# Reading an antibody interface, side chain by side chain

The target is a translation elongation factor-like protein, possibly just one domain of it.

Target sequence: MSEEIIGVVKTYFSKVGVAALEVTHGKISLGNTLKIKGHTTHFEMTVGSMQKDKQAILEAEIGDVIGIKVPERVRENDTVIKVTP

Its site combines strand residues, including V18, E44 to V47 and G67 to K69, with loops around V16, G48 to Q51, A56 to L58 and V70 to R73. The binder is an antibody Fv, with a heavy and a light chain.

Starting design: VH: DVQLQESGPSLVKPSQTLSLTCSVTGDLRKNQIWSWIRKFPGNRLEYMGYVLRNGVTGYNPSLKSRISITRDTSKNQYYLDLNSVTTEDTATYYCANDLLDYWGQGTLVTVSA VL: DIVLTQSPATLSVTPGNSVSLSCRASQSVSLLYHWYQQKSHESPRLLIKYLSRRVSGIPSRFRGRGRGTRFRLSINSVETEDFGMYFCQQKDIDFATFGGGTKLEIK

Structure prediction before any mutation:
Amino acid sequence: MSEEIIGVVKTYFSKVGVAALEVTHGKISLGNTLKIKGHTTHFEMTVGSMQKDKQAILEAEIGDVIGIKVPERVRENDTVIKVTP
Amino acid sequence: DVQLQESGPSLVKPSQTLSLTCSVTGDLRKNQIWSWIRKFPGNRLEYMGYVLRNGVTGYNPSLKSRISITRDTSKNQYYLDLNSVTTEDTATYYCANDLLDYWGQGTLVTVSA
Amino acid sequence: DIVLTQSPATLSVTPGNSVSLSCRASQSVSLLYHWYQQKSHESPRLLIKYLSRRVSGIPSRFRGRGRGTRFRLSINSVETEDFGMYFCQQKDIDFATFGGGTKLEIK
């Protein structure tokens, strides 16, 4: 099992439960396991869907800002970590 | 792995509320978003909506005025309420995870007088 | 707003022969198309995810492909265990949409 910091939360849309996050390292794909960590944030999730520019996508790369549905509130600057078995 | 099981009444009268429970077990660390889907007698599948662990929901617009999905995270139970049912709501109801790769067994609900 | 149209509605085949099931999307959108099998009295079973990726444990005789609005599931050398319903499915951040299904039955 390995963990790689891959991005940062940019904002959270509470009415729809969507986080906007920026990929700063590596890649993220549907089905990946993420951890999101911050002062008030600590959970894992599986990426079930991703959007970029209102389009559903399979994979996000460095520099992409994407929307994902998250099970709990996140906050700006929370760390996004990819977990690989 | 996660396991899901639907429970609730198998017969509901027209105009009443259909109420079902989805109980989930297993590795819930990364499965925290849950969906309801139904299959009509003609084998048509309809995605009904979802609930996040924090209670935020999204509903199929065709059901928006009648559907409510809620949760009790302390019991790992997720609930479907469908109001004002008609015979056209007769279907097998499934719960599933967000990716739709883990499904419950399904429960047939018949709406009949 | 995506409609998935599957054809044919029913496909009769003799075991050992190969078949191809079609799914067409009403508009060209994401690459997030999946195929499910559902046998009598069972829950849907995911076969192919993301157009062409077989789920672990799915036999290699099942193959998915597609481009644009047209998607196909091929089953080479159909076996008796393969008979049942097949659904294509698309999911975005908000919703899943299912095709109307193709019933694969013994000829």

Every structure and binding outcome here is computed, and none comes from an assay. Numbering runs sequentially along each chain, rather than by an antibody scheme. Binder residues are marked heavy or light. Each round tests a script's choice of changes against the working design, the best so far.

## Round 1: light L31W

Does light L31W reduce binding to the target?

Prediction: Yes, sharply. Light L31, in CDR-L1, rests against target L58, a simple hydrophobic pairing. With tryptophan there is no reliable pose to inspect, though the large ring may not fit where leucine does. Leucine stays.

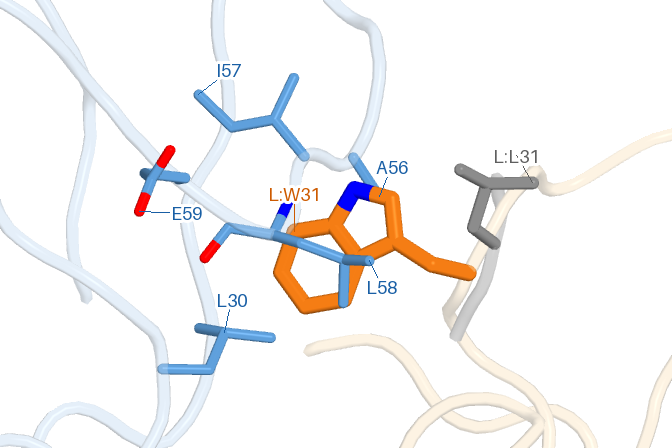
Light L31W overlaid on the earlier pose near target L30, A56 and L58, with the old side chain gray, the new one orange and the target blue. In every panel, a dashed line is a polar contact in that particular model; the discussion ignores those that don't recur across predictions.

## Round 2: light Y50R

If we make light Y50R, do we lose affinity?

Prediction: Yes, affinity falls steeply. Light Y50, in CDR-L2, lies against target L30 and L58, while the arginine variant cannot be placed with confidence. A charged group is plausibly a poor substitute for an aromatic ring beside two leucines. Tyrosine stays.

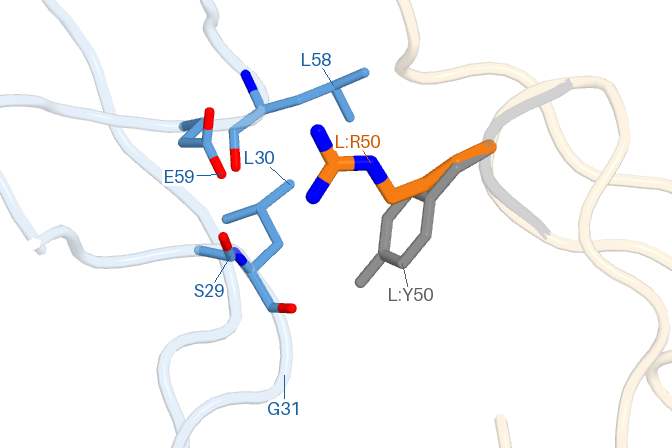
Light Y50R overlaid on the earlier pose, near target L30 and L58.

## Round 3: heavy L52Y

Does heavy L52Y make this a better or a worse binder?

Prediction: A much worse binder. Heavy L52, in CDR-H2, nestles against target G17, K69 and P71. Tyrosine leaves the binding pose uncertain, perhaps because this spot cannot take a broad, rigid ring. The change is dropped.

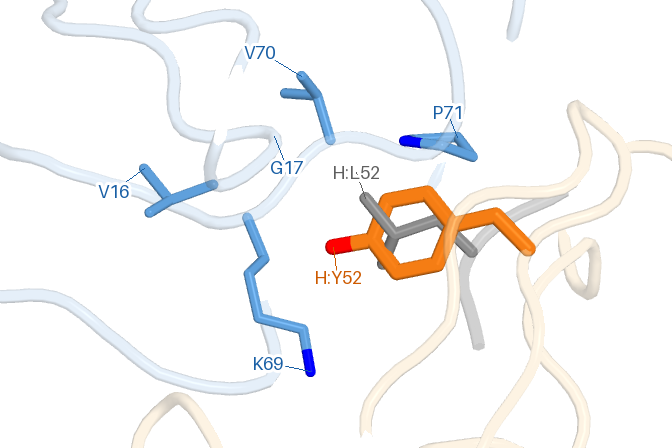
Heavy L52Y beside target G17, K69 and P71.

## Round 4: heavy V56H

If the heavy V56H variant were built, would it beat the working design?

Prediction: Probably not; it would fall far short. Heavy V56, also in CDR-H2, meets target V16, valine against valine. Histidine is larger and more polar, which may spoil that match, but there is no dependable pose to check. Valine stays.

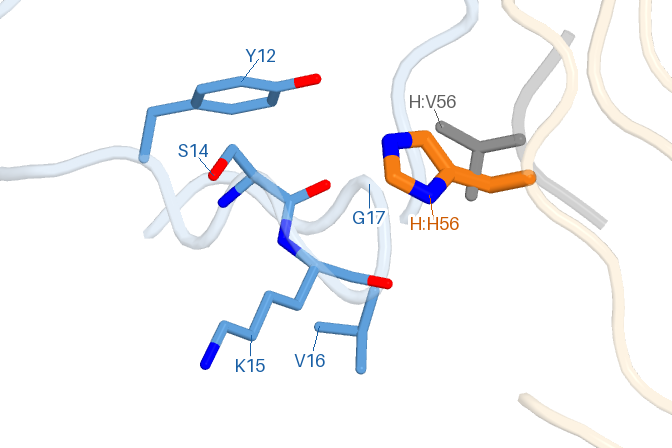
Heavy V56H beside target K15, V16 and G17.

## Round 5: heavy R53T

Does heavy R53T weaken binding to the target?

Prediction: Yes, it weakens it. Heavy R53, in CDR-H2, forms a salt bridge with target E72. Threonine still touches E72, and adds packing and a backbone hydrogen bond with target P71, but these apparently do not make up for the charge pair. We keep arginine.

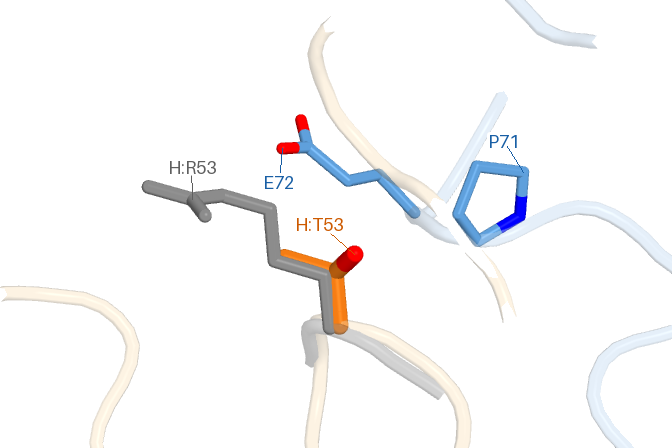
Heavy R53T beside target P71 and E72.

## Round 6: heavy R29L

Do we lose affinity with heavy R29L?

Prediction: Yes, a great deal. Heavy R29, in CDR-H1, makes a salt bridge with target E44. The leucine variant yields no trustworthy pose, and a likely reason is that an uncharged side chain has little to offer that glutamate. Arginine remains.

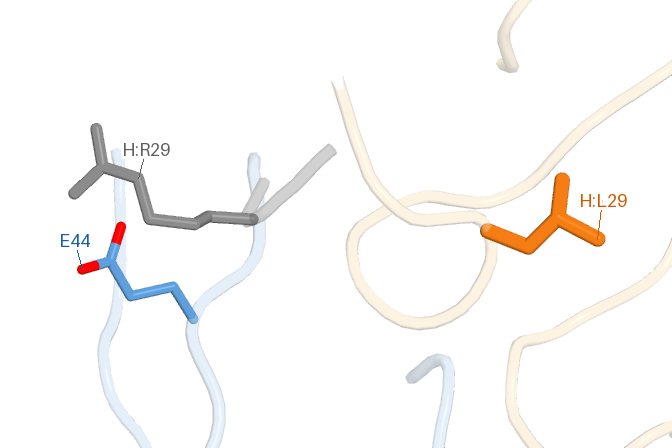
Heavy R29L overlaid on the earlier pose, near target E44.

## Round 7: light I93R

Is the binder better or worse with light I93R?

Prediction: Far worse. Light I93, in CDR-L3, sits among target V18, S49, Q51, I68 and K69, and its backbone hydrogen-bonds to K69. With arginine, the complex has no convincing pose. Putting a positive charge into a partly hydrophobic patch, next to a lysine, is probably costly. The change is discarded.

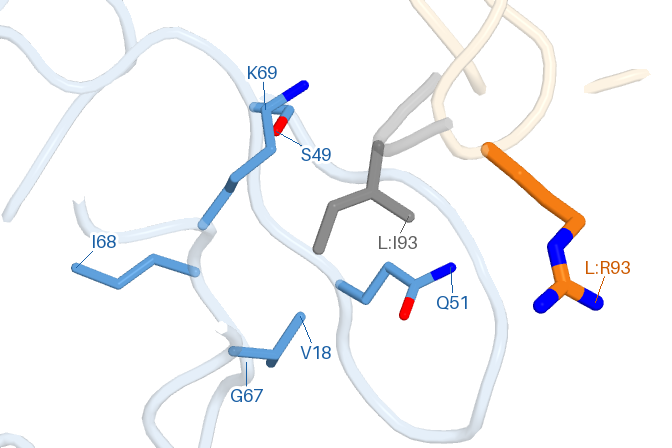
Light I93R overlaid on the earlier pose, among target V18, S49, Q51, I68 and K69.

## Round 8: heavy D98E

Would a heavy D98E variant outdo the working design at binding the target?

Prediction: Most likely, yes. Heavy D98, in CDR-H3, forms a salt bridge with target K69. Glutamate, one carbon longer, gives that up and settles against target G48. The extra reach may suit this spot, though the contacts do not really explain why the trade pays. Heavy D98E joins the working design.

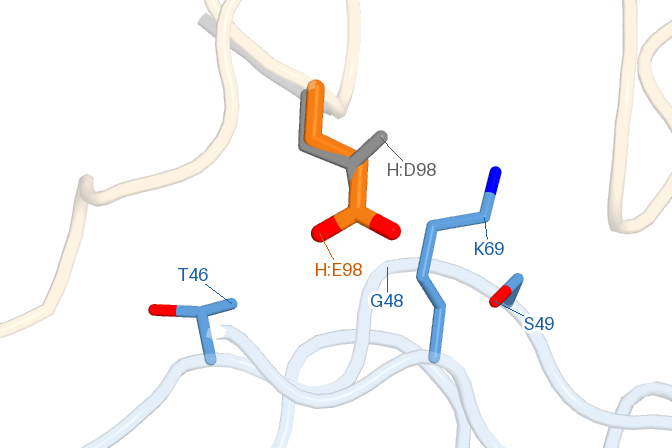
Heavy D98E near target G48, S49 and K69.

## Round 9: heavy L52M + light K91Q

Does heavy L52M + light K91Q reduce binding to the target?

Prediction: No, it increases it. Light K91, in CDR-L3, holds a positive charge near the equally positive target K69. Glutamine removes that likely repulsion and hydrogen-bonds to the backbone of target G48. Heavy M52, slim and flexible where tyrosine was rigid, keeps leucine's contacts with target G17 and K69 but not P71.

The neighbors shift too. Heavy N54 gains a hydrogen bond to the target P71 backbone and heavy V56 reaches target G17, while heavy R53 loses its salt bridge to target E72. Both changes carry forward, and neither can be credited alone.

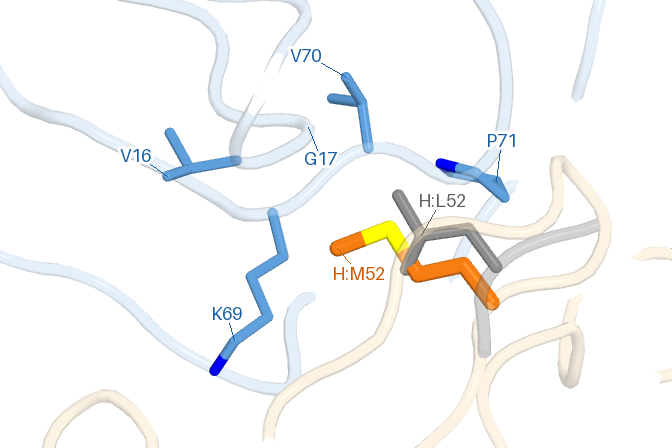
Heavy L52M beside target G17, K69 and P71.

## Round 10: heavy K30R

If we make heavy K30R, do we give up affinity?

Prediction: No, affinity stays about level. Heavy K30, in CDR-H1, leans on target T33 and uses its backbone to hydrogen-bond with target T46. Arginine preserves all this and adds a salt bridge to target E44, perhaps redundant because heavy R29 already pairs with it. The working design keeps lysine.

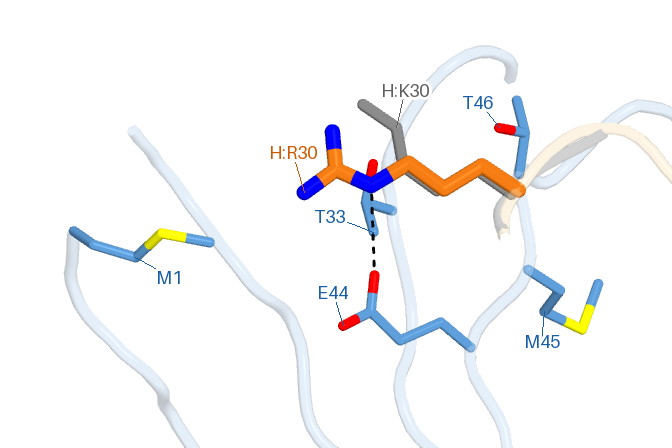
Heavy K30R near target T33, E44 and T46.

## Round 11: heavy R29Y

Does heavy R29Y give us a better or a worse binder?

Prediction: A worse binder. The salt bridge to target E44 disappears, and tyrosine only grazes target T46. New contacts form elsewhere, with target V70 and S49, but heavy K30 slips off target T33 and heavy V56 off target G17. As with leucine, the missing charge is the likely problem. Arginine stays.

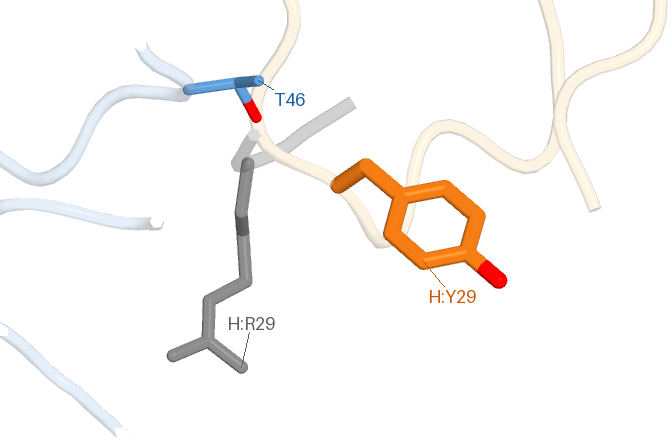
Heavy R29Y near target T46, with the old binder overlaid on the new pose.

## Round 12: light I93F

If built, would the light I93F variant beat the working design?

Prediction: Most likely, yes. In the current pose, light I93 packs only against target Q51 and A56. Phenylalanine leaves A56 and spreads across target V18, S49, M50, Q51, G67, I68 and K69, keeping the backbone hydrogen bond to K69. Heavy E98 also gains a hydrogen bond to target S49. A large, uncharged ring seems to fill this patch more completely, and light I93F carries forward.

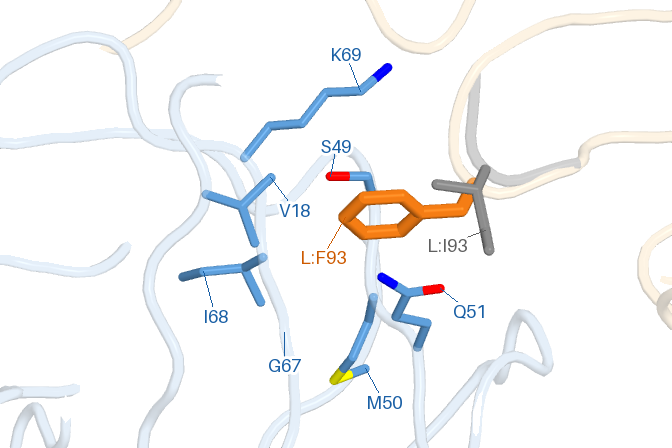
Light I93F among target V18, S49, M50, Q51, G67, I68 and K69.

## Round 13: heavy I33L

Does heavy I33L reduce binding?

Prediction: Yes, it reduces it. Heavy I33, in CDR-H1, only brushes target K69 and P71, and leucine makes firmer contact with K69. However, the loop's other contacts rearrange. Heavy K30 and Q32 gain packing on target M45, and heavy Q32 moves its hydrogen bond from target E44 to T46. Heavy R29 loses its salt bridge, and heavy K30 a hydrogen bond to target T46. Isoleucine may help position the loop, and it stays.

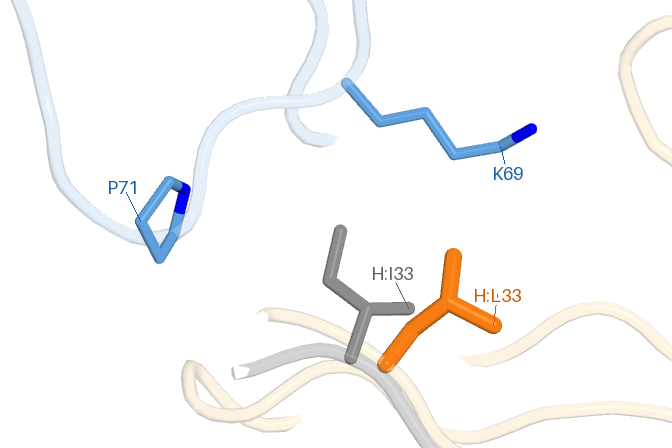
Heavy I33L beside target K69 and P71.

## Round 14: heavy V56D

If we introduce heavy V56D, do we lose affinity?

Prediction: Yes, affinity drops a long way. Heavy V56 sits snugly on target V16 and G17, whereas aspartate merely skims them, along with target Y12 and S14. Taken with the histidine result, this suggests that the spot prefers a compact nonpolar side chain. We keep valine.

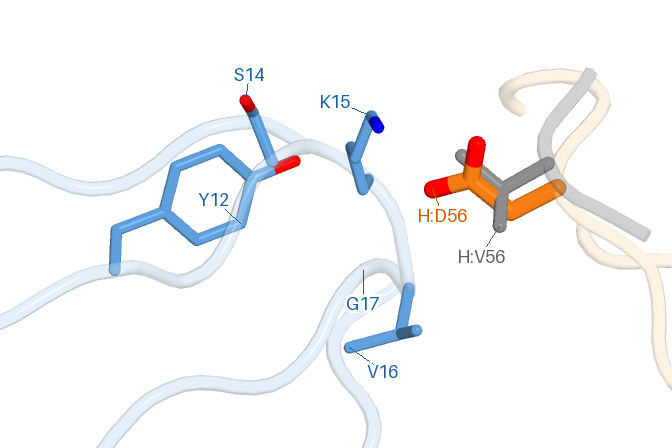
Heavy V56D near target Y12, S14, V16 and G17.

## Round 15: light F93T

Does light F93T leave the binder better or worse?

Prediction: Much worse. Threonine retains the backbone hydrogen bond to target K69, but the ring's broad footprint shrinks to target Q51 and A56. Heavy E98 also loses its hydrogen bond to target S49. A small polar side chain probably leaves the patch underfilled, so phenylalanine remains.

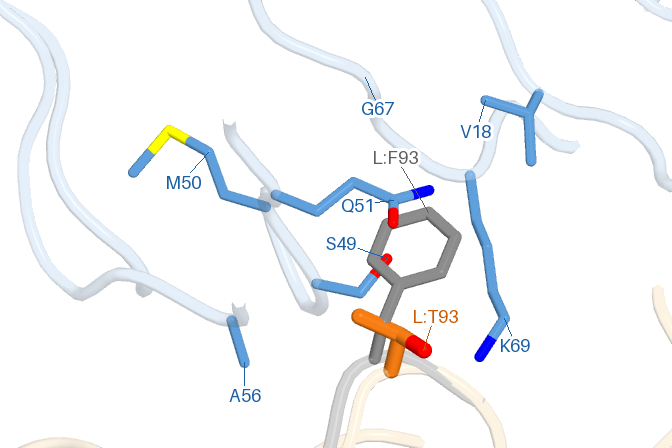
Light F93T near target V18, S49, Q51, A56 and K69.

## Round 16: heavy R29Y

With light F93 now in place, would a heavy R29Y variant beat the working design?

Prediction: Probably not; it would fall short. Tyrosine again forfeits the salt bridge, making only glancing contact with target E44 and M45. Heavy M52 and N54 pick up target V70, but packing is lost at target T33, P71 and G17. The fuller light-chain contact does not appear to make heavy R29 dispensable, and it stays.

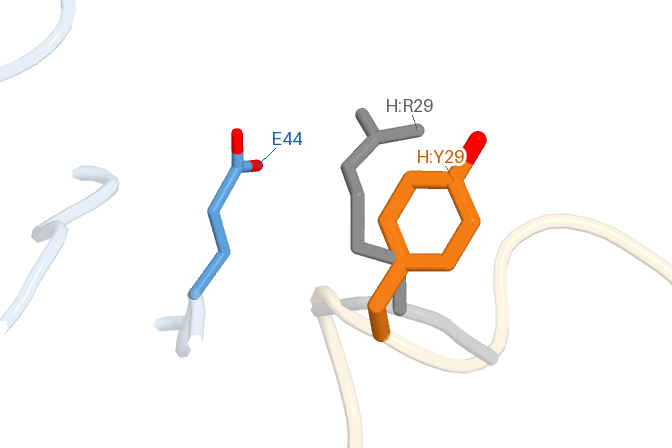
Heavy R29Y near target E44.

## Round 17: heavy Y50F

Does heavy Y50F reduce binding to the target?

Prediction: No, binding holds about steady. Heavy Y50, in CDR-H2, lies against target K69, and phenylalanine does the same, suggesting that the hydroxyl contributes little. Light V29 gains a backbone hydrogen bond to target Q55, with no clear benefit. The working design keeps tyrosine.

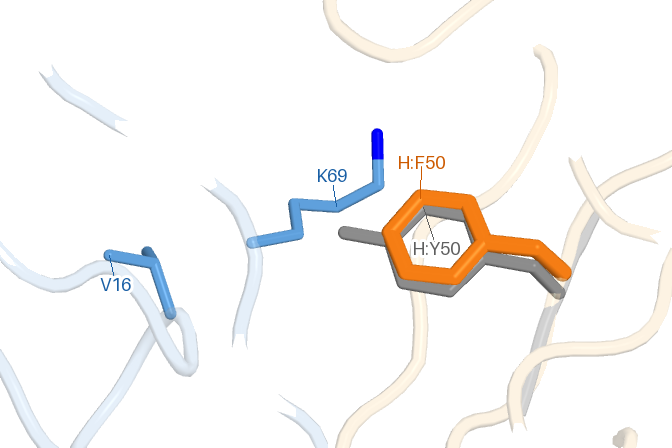
Heavy Y50F near target V16 and K69.

## The resulting design

The best design overall carries heavy L52M + D98E and light K91Q + I93F. It is predicted to bind far better than the starting design, with a confidently modelled interface.

Final sequence: VH: DVQLQESGPSLVKPSQTLSLTCSVTGDLRKNQIWSWIRKFPGNRLEYMGYVMRNGVTGYNPSLKSRISITRDTSKNQYYLDLNSVTTEDTATYYCANELLDYWGQGTLVTVSA VL: DIVLTQSPATLSVTPGNSVSLSCRASQSVSLLYHWYQQKSHESPRLLIKYLSRRVSGIPSRFRGRGRGTRFRLSINSVETEDFGMYFCQQQDFDFATFGGGTKLEIK

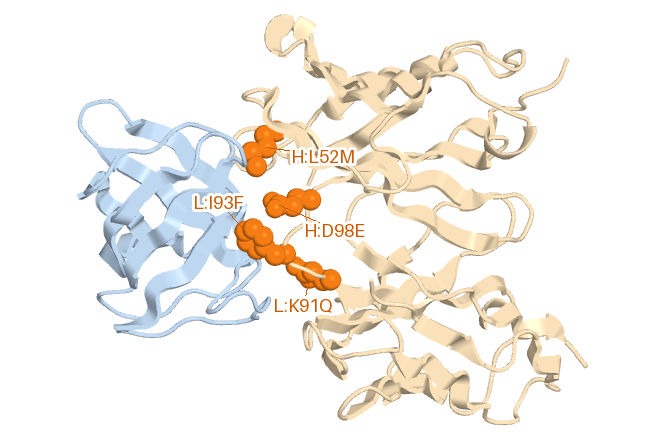
The whole final complex, with the target pale blue, the binder pale orange and side chains that differ from the start as orange spheres.

## What this target wants from a binder

Around target V18, S49 to Q51 and G67 to K69, the predictions favor a large, uncharged ring at light 93, with phenylalanine ahead of isoleucine and far ahead of threonine. Nearby, they favor glutamate at heavy 98, reaching target G48 and S49. Neutral glutamine at light 91 and flexible methionine at heavy 52 are favored as a pair. Either tyrosine or phenylalanine serves at heavy 50.

At target E44, the predictions favor arginine at heavy 29, apparently supported by isoleucine at heavy 33. Heavy 30 holds target T46 through its backbone and accepts lysine or arginine. Arginine also beats threonine at heavy 53, although its salt bridge is absent from the final model.

The hydrophobic contacts do best in these predictions with their original partners: valine at heavy 56 for target V16, and leucine at light 31 and tyrosine at light 50 by target L58.

The predictions argue against bulky rings at light 31 and heavy 52, polar side chains at heavy 56, arginine at light 50 or 93, and loss of the charge at heavy 29.